A tyrosine on a helix of the phage tail assembly chaperone from Vallitalea guaymasensis offers a partner both a ring to lie against and a hydroxyl to hydrogen-bond with. Other aromatic residues surround it, and acidic loops flank the site. The binder studied here is a helical miniprotein of 94 residues. All structures and binding effects below are model predictions, not experimental findings.

Target sequence: MENKSILDILLETDINKISELSKTTVEINRLSKVLGEKLILDIRALTSQELEIIEGDNIYEKYIIKAVTIEGKKLTDPILLNKFNIKDPLKIVNKLFNAGEIFNLYKKISSLSGFDEESVKEIKN

Starting binder: SKEEARERKKKILEKAEELKAEAQEFLEKLGPNNPRIRKFVRRLIKELDHIIKKVSKINPDDDDDDDVDDEFEFAEAHLAFLEEQFLAIQKRAQ

Predicted structure:
């Protein structure tokens, strides 16, 4: 009964879960402590097209505003920008996160946005 | 010290230029095939150029030494990360 084949599991799985982009969650420990509640960021992979348009200055911030949401809202959501009185949306990143946090988020987004090689592995026996 | 900062700047630029040259050679060997790998390697090269440009502008003789050290540390961490990513993509191509 509990020994379902992988084909059976595939057939029972919601198609929307199968077609989702690569994503993960991270906690910003410093901000969780400040807020008194866990701050969990949802991070998705960027597409090849999104990566191509990231250039010039502030590349780390550009990665972050494209990939990160909190409870379904982008960091550049007007609610957040108005809260912090921000005119240039890229500045929200430096308002919320310190340099180490920005770099760690950038690394995570970049790694998620890599090639598909880790999603397909050759089995050798 | 200022002498250590000048040497640190030189080493960062040398490593970044070396990695860039390796990535450019790899890109040439790939040719027109593997467009996703080529795009990733071009992205790597763009980010290495960003490091080179940013670090080249750092004045190691600036009296505000704390900012210089932080900028170098950030550049070194970014460079190390890009090297890891390049090695991973080289393994995939083989």
């Amino acid at each position: 009964m509990e020994n379902k084949s992988i084909l059976d599991i595939l057939l029972e799985t919601d198609i929307n879960k199968i077609s989702e982009l690569s994503k993960t969650t991270v906690e910003i420990n410093r901000l969780s402590k400040v807020l008194g509640e866990k701050l969990i960021l949802d991070i998705r992979a960027l597409t090849s097209q999104e990566l191509e348009i990231i250039e010039g200055d502030n590349i780390y911030e550009k990665y972050i505003i494209k990939a990160v949401t909190i409870e379904g809202k982008k960091l550049t959501d007007p609610i957040l920008l108005n809260k912090f009185n921000i005119k240039d949306p890229l500045k929200i990143v430096n308002k919320l996160f310190n340099a180490g946090e920005i770099f760690n988020l950038y690394k995570k987004i970049s790694s998620l946005s890599g090639f598909d090689e880790e999603s397909v592995k050759e089995i050798k026996n | 010290s200022k002498e250590e900062a000048r040497e640190r700047k030189k080493k960062i630029l040398e490593k970044a230029e070396e990695l860039k040259a390796e990535a450019q050679e790899f890109l040439e060997k790939l040719g027109p095939n593997n467009p996703r790998i080529r795009k990733f390697v071009r992205r790597l090269i763009k980010e290495l150029d960003h490091i080179i440009k940013k670090v080249s502008k750092i004045n190691p003789d600036d009296d505000d030494d704390d900012d210089v050290d932080d900028e170098f540390e950030f550049a070194e961490a970014h460079l190390a990360f890009l090297e890891e990513q390049f090695l991973a993509i080289q393994k995939r191509a083989q």

The binder meets the target with its second and third helices. Each round makes one or two mutations in the working design, the best binder so far, and is judged against it.

## Round 1: position 78

The binder receives tyrosine in place of His78, a third-helix residue that hydrogen-bonds to the target's Tyr60 and Tyr106 and packs against both and Phe103. The mutation is predicted to impair binding severely. No reliable complex emerges, perhaps because this design cannot accommodate the longer ring.

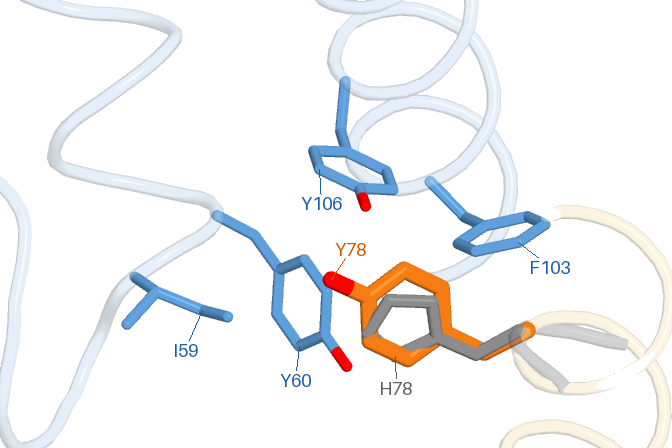
Tyrosine (orange) in place of His78 (gray), laid onto the earlier pose, with the target's Ile59, Tyr60, Phe103 and Tyr106 (blue). Each close-up shows one of several predicted models, with close polar atoms joined by dashes; the text goes by what most predictions agree on, which may be fewer bonds.

## Round 2: position 78

Next comes lysine in place of His78, among the same target rings. This variant is predicted to bind far worse, and its placement is uncertain. A flexible, charged chain is plausibly a poor fit for aromatic surroundings.

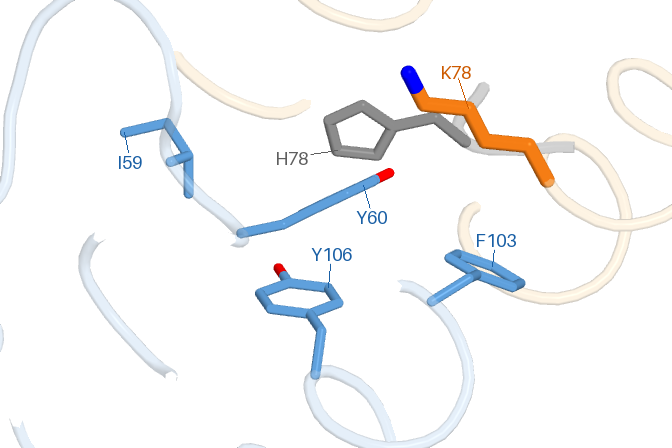
Lysine in place of His78, near the target's Tyr60, Phe103 and Tyr106.

## Round 3: positions 50 and 78

Methionine in place of His50, which rests on the target's Ile59 from the second helix, accompanies tyrosine in place of His78. The pair is far inferior by the score, with no dependable pose. Tyr78 alone behaves likewise, so little is learned about methionine.

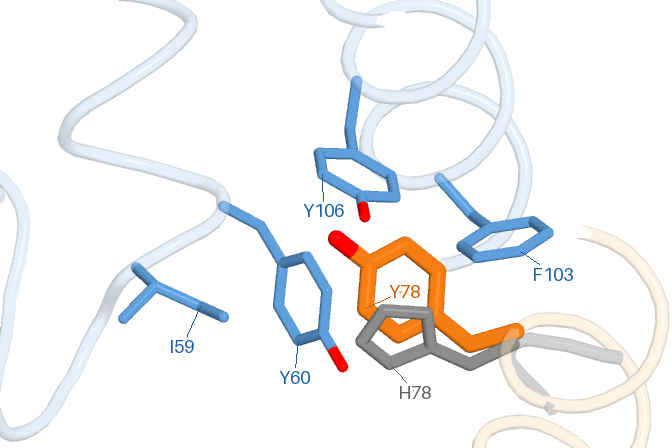
Tyrosine in place of His78, overlaid on the earlier pose beside the target's Tyr60, Phe103 and Tyr106.

## Round 4: position 82

This round puts methionine in place of Leu82, a third-helix residue that only grazes the target's Tyr106. The mutation is predicted to be deleterious, and the binder's position becomes uncertain. So marginal a contact does not explain the loss.

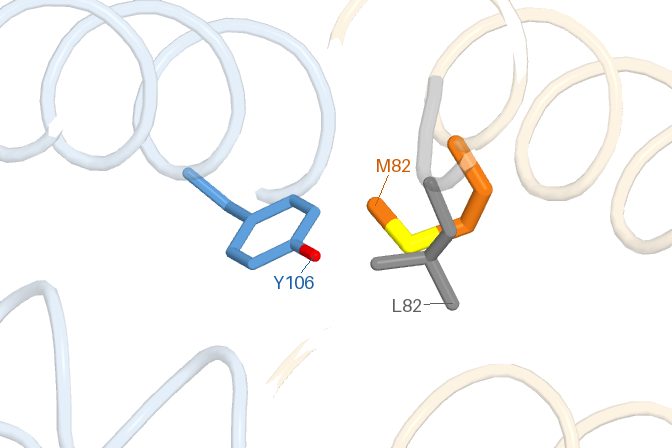
Methionine in place of Leu82, beside the target's Tyr106.

## Round 5: position 50

Tyrosine in place of His50 changes the ring lying on the target's Ile59. It is predicted to improve binding and enters the working design. Tyr50 keeps that contact, and its larger ring probably covers the nonpolar side chain better. Elsewhere, the binder's Gln85 gains a hydrogen bond to the target's Ser111, while its Ile37, Phe40 and Ile89 leave the target's Phe115.

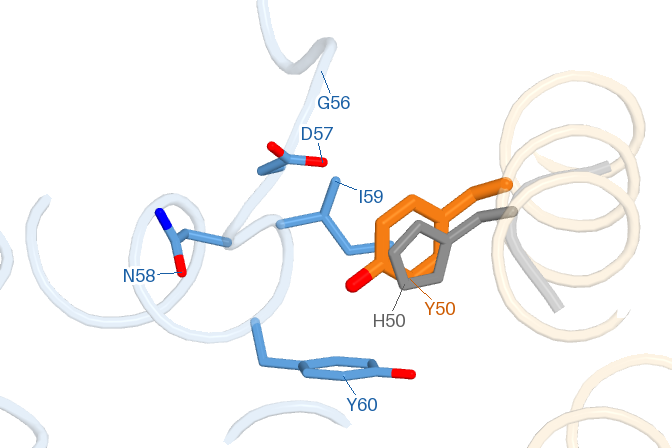
Tyrosine in place of His50, with the target's Asp57, Asn58, Ile59 and Tyr60.

## Round 6: positions 39 and 74

The mutations are leucine in place of Lys39, which brushes the target's Ser48 and Glu52 from the second helix, and methionine in place of Phe74, which packs on its Tyr60 and Phe103 from the third. The variant is predicted to bind better, and both are carried forward. Leu39 settles against Ser48 and Glu52, while Met74 retains both aromatic neighbors. Closer packing at 39 or flexibility at 74 could be responsible.

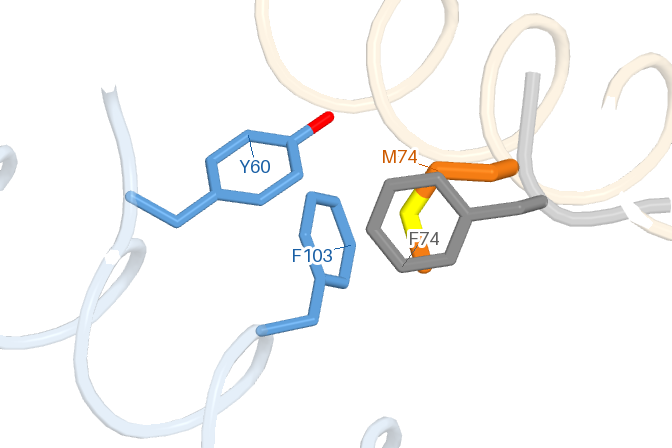
Methionine in place of Phe74, with the target's Tyr60 and Phe103.

## Round 7: positions 74 and 78

Tryptophan in place of Met74 and isoleucine in place of His78 alter two residues that share the target's Tyr60 and Phe103. Together they are predicted to impair binding greatly. Trp74 loses Phe103, and Ile78 loses both hydrogen bonds and its packing on the target's Tyr106. Either loss could matter.

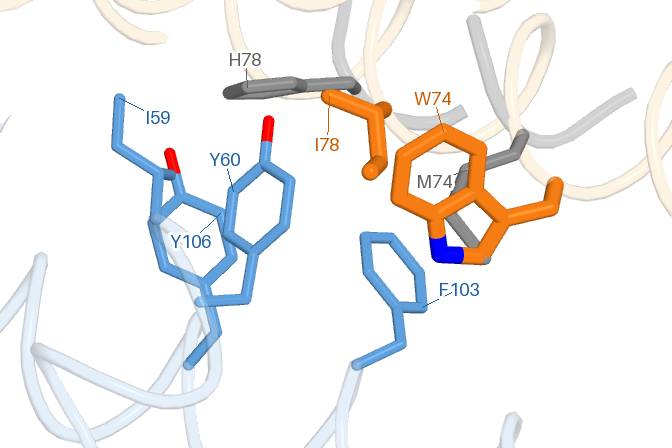
Tryptophan in place of Met74 and isoleucine in place of His78, near the target's Tyr60, Phe103 and Tyr106.

## Round 8: position 51

The second helix takes leucine in place of Ile51, which has no lasting contact with the target. The result is inferior by the score. Leu51 makes no steady contact either, so the effect is presumably indirect; the binder's Arg92 leaves the target's Glu117, though its Phe40 regains Phe115.

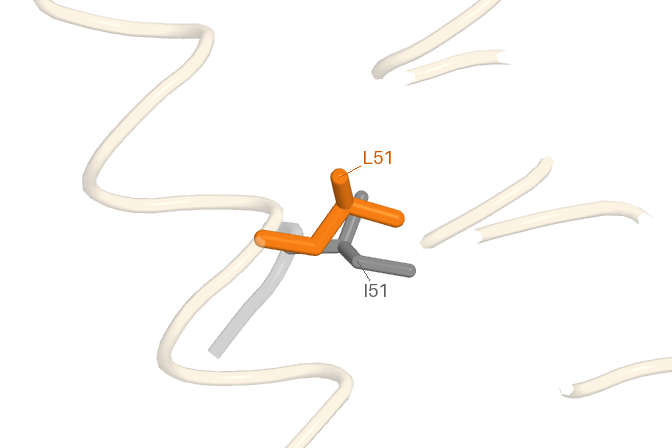
Leucine in place of Ile51, with no target residue close enough to draw.

## Round 9: positions 43 and 78

Tyrosine in place of Arg43 joins leucine in place of His78. From the second helix, Arg43 packs on the target's Leu51 and Ile54 and hydrogen-bonds to their backbones and to Tyr63. The combination is predicted to be strongly deleterious and yields no trustworthy complex. Disturbing polar contacts on both helices may be too much.

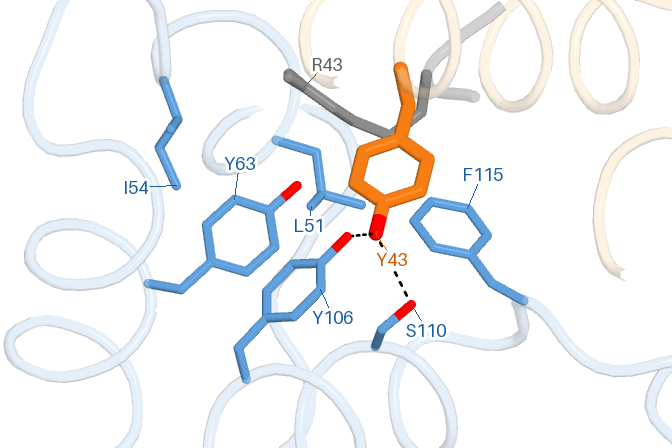
Tyrosine in place of Arg43, near the target's Leu51, Ile54 and Tyr63.

## Round 10: positions 50 and 93

Phenylalanine in place of Tyr50, on the target's Ile59, is paired with arginine in place of Ala93, which has no steady target contact. The pair is predicted to be neutral and is not kept. Phe50 packs on the target's Asp57, Ile59 and Tyr60, while Arg93 finds no partner. The ring at 50 seems to matter more than its hydroxyl here.

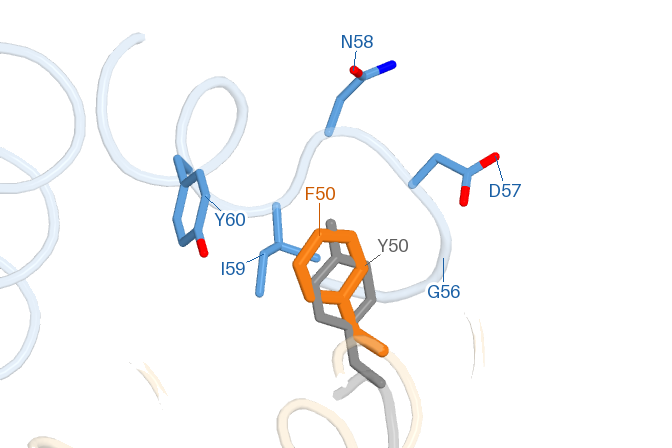
Phenylalanine in place of Tyr50, with the target's Asp57, Ile59 and Tyr60.

## Round 11: positions 77 and 78

The third helix receives glycine in place of Ala77, which touches the target's Phe103, and methionine in place of His78. This variant is predicted to bind much worse. Gly77 hardly reaches Phe103, and Met78 keeps Tyr60 and Phe103 but loses Tyr106 and the hydrogen bonds. Glycine may also weaken the helix.

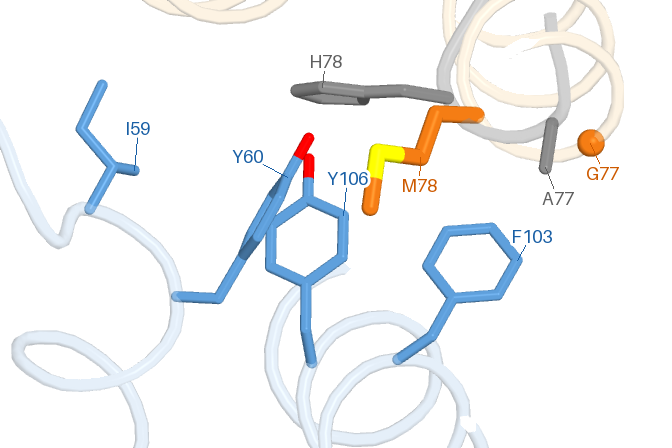
Glycine in place of Ala77 and methionine in place of His78, near the target's Tyr60, Phe103 and Tyr106.

## Round 12: positions 36 and 78

Glutamate in place of Arg36, a second-helix residue now skimming the target's Ser48, comes with phenylalanine in place of His78. The design is inferior by the score, though less so than the earlier variants at 78. Glu36 makes no steady contact, while Phe78 packs on the target's Tyr60, Phe103 and Tyr106 without hydrogen bonds. A ring may preserve more of the fit, but the charge reversal clouds the comparison.

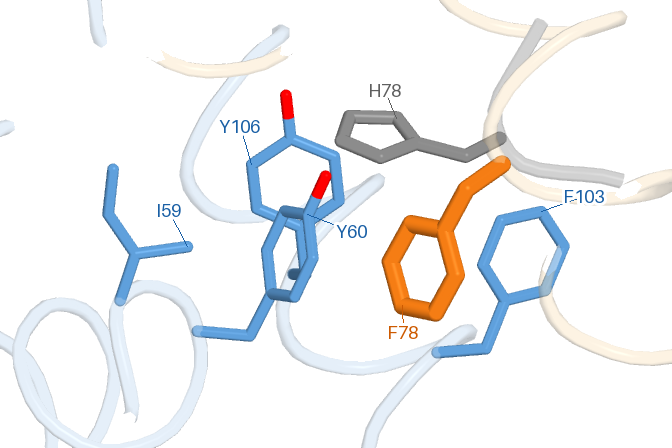
Phenylalanine in place of His78, among the target's Tyr60, Phe103 and Tyr106.

## Round 13: positions 77 and 78

Lysine in place of Ala77, against the target's Phe103, is combined with tyrosine in place of His78, in the aromatic cluster. The pair is predicted to improve binding and joins the working design. Lys77 lies on Phe103, and Tyr78 packs on Tyr60, Phe103 and Tyr106 without histidine's hydrogen bonds. The binder's Tyr50 gains the target's Tyr60 and a hydrogen bond to its Asn58 backbone, while Met74 leaves Tyr60.

The contrast with round 1 suggests that Tyr78 depends on its surroundings. Lys77, the mutations at 39, 50 and 74, or some combination may let it fit.

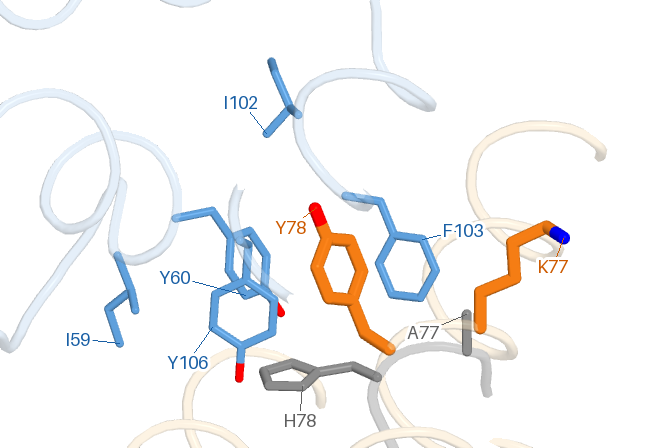
Lysine in place of Ala77 and tyrosine in place of His78, with the target's Tyr60, Phe103 and Tyr106.

## Round 14: positions 77 and 92

Glutamine in place of Lys77, on the target's Phe103, accompanies methionine in place of Arg92. Near the end of the third helix, Arg92 packs on the target's Phe115 and Glu117 and hydrogen-bonds to the Glu117 backbone. The mutations are predicted to be highly deleterious. Gln77 keeps Phe103, but Met92 retains only Phe115. Losing that hydrogen bond, and two positive charges facing an acidic target, may account for the drop.

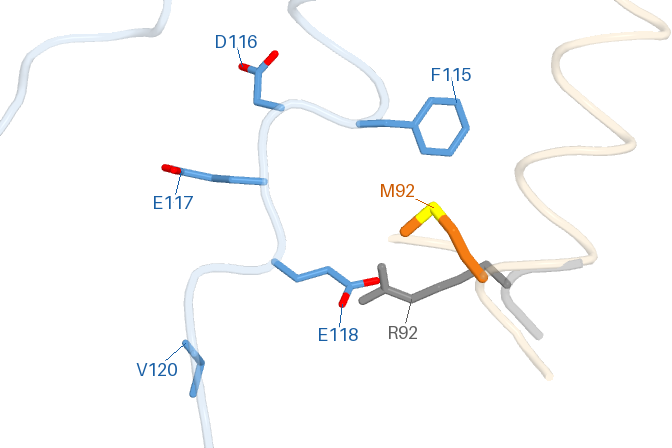
Methionine in place of Arg92, beside the target's Phe115, Asp116, Glu117 and Glu118.

## Round 15: position 91

Arginine in place of Lys91 changes a third-helix residue with no persistent target contact. Predicted binding is essentially unchanged, and the working design stands. Arg91 also stays free of the target, and its charge is the same.

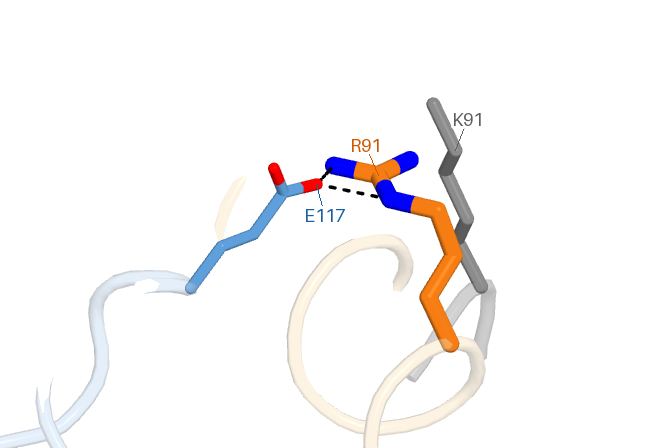
Arginine in place of Lys91, with the target's Glu117.

## Round 16: positions 40 and 51

The second helix takes isoleucine in place of Phe40, which covers the target's Ser113, Gly114 and Phe115, and phenylalanine in place of Ile51, which grazes its Tyr60. The variant is predicted to bind far worse and cannot be placed reliably. Branching at 40 or crowding at 51 could be the cause.

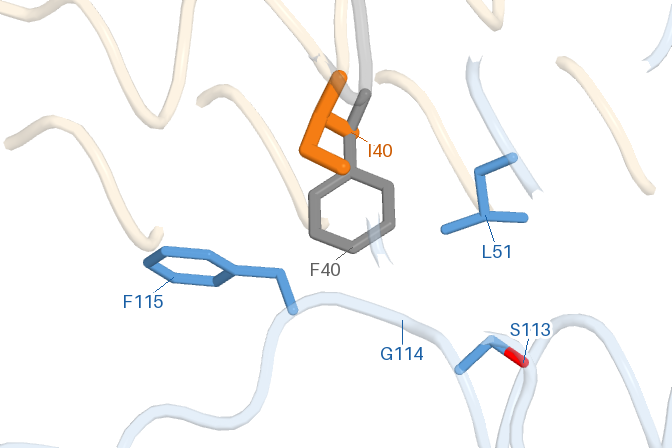
Isoleucine in place of Phe40, laid onto the earlier pose near the target's Ser113, Gly114 and Phe115.

## Round 17: positions 36 and 81

Histidine in place of Arg36 is tested with glycine in place of Phe81. Arg36 now hydrogen-bonds to the target's Ser48 and Ser113 backbone, and Phe81, on the third helix, spans its Phe103, Tyr106, Lys107 and Ser110. The result is far inferior by the score, with no credible pose. Removing so broad a ring probably leaves a gap, although the shorter side chain at 36 may contribute.

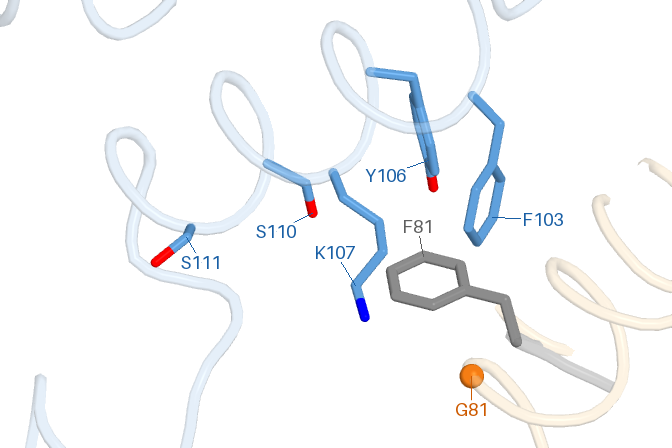
Glycine in place of Phe81, with the target's Phe103, Tyr106, Lys107 and Ser110.

## Round 18: positions 40 and 43

Leucine in place of Phe40, on the target's Ser113 to Phe115, is paired with valine in place of Arg43, now packed on its Leu51 and Tyr63. The pair is predicted to be neutral and is not adopted. Leu40 keeps only Gly114, and Val43 only Leu51. New hydrogen bonds to the target backbone, from the binder's Lys46 to Leu51 and Ile54 and from Arg92 to Gly114, may compensate.

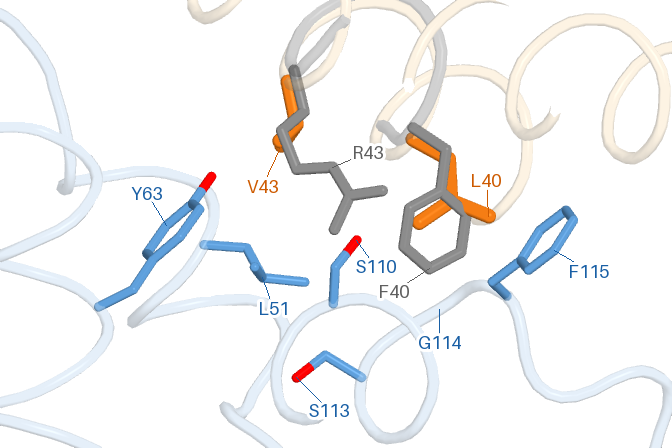
Leucine in place of Phe40 and valine in place of Arg43, near the target's Leu51, Tyr63, Gly114 and Phe115.

## The resulting design

The best design is that of round 13, carrying Leu39, Tyr50, Met74, Lys77 and Tyr78. It is predicted to bind far better than the starting binder, with a confidently modelled interface.

Final binder: SKEEARERKKKILEKAEELKAEAQEFLEKLGPNNPRIRLFVRRLIKELDYIIKKVSKINPDDDDDDDVDDEFEMAEKYLAFLEEQFLAIQKRAQ

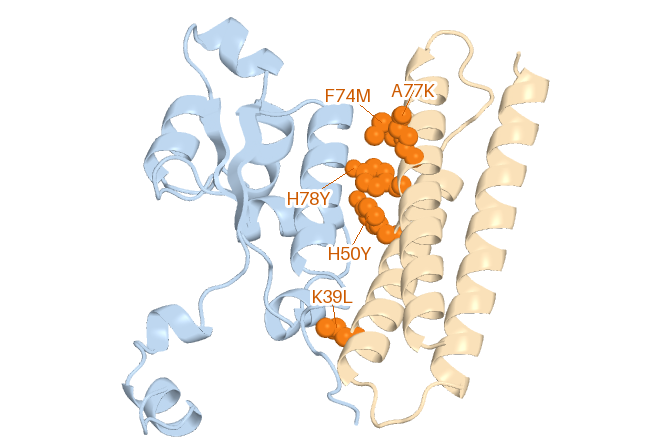
The final complex, with the target pale blue, the binder pale orange and the side chains that differ from the start as orange spheres.

## What the target asks of a binder

The predictions favor rings at binder positions 78 and 81, against the target's Tyr60, Phe103 and Tyr106. At 78 that means histidine, or tyrosine when accompanied by Leu39, Tyr50, Met74 and Lys77. Position 50 suits tyrosine or phenylalanine over the target's Ile59, and the binder's Glu47 supplies hydrogen bonds to the target's Tyr63 and Tyr106.

Around this center, the favored design presents positive side chains to acidic partners: its Arg42, Lys53 and Arg92 meet the target's Glu52, Asp57 and Glu117, respectively. Binder positions 40 and 43 tolerate leucine and valine together, and 91 tolerates arginine.

The predictions argue against non-aromatic residues at 78, glycine at 77 or 81, and removing the charges at 77 and 92 together, though much of this evidence comes from paired mutations. They also discourage replacing the binder's Ile51 or Leu82, which appear to matter despite scarcely meeting the target.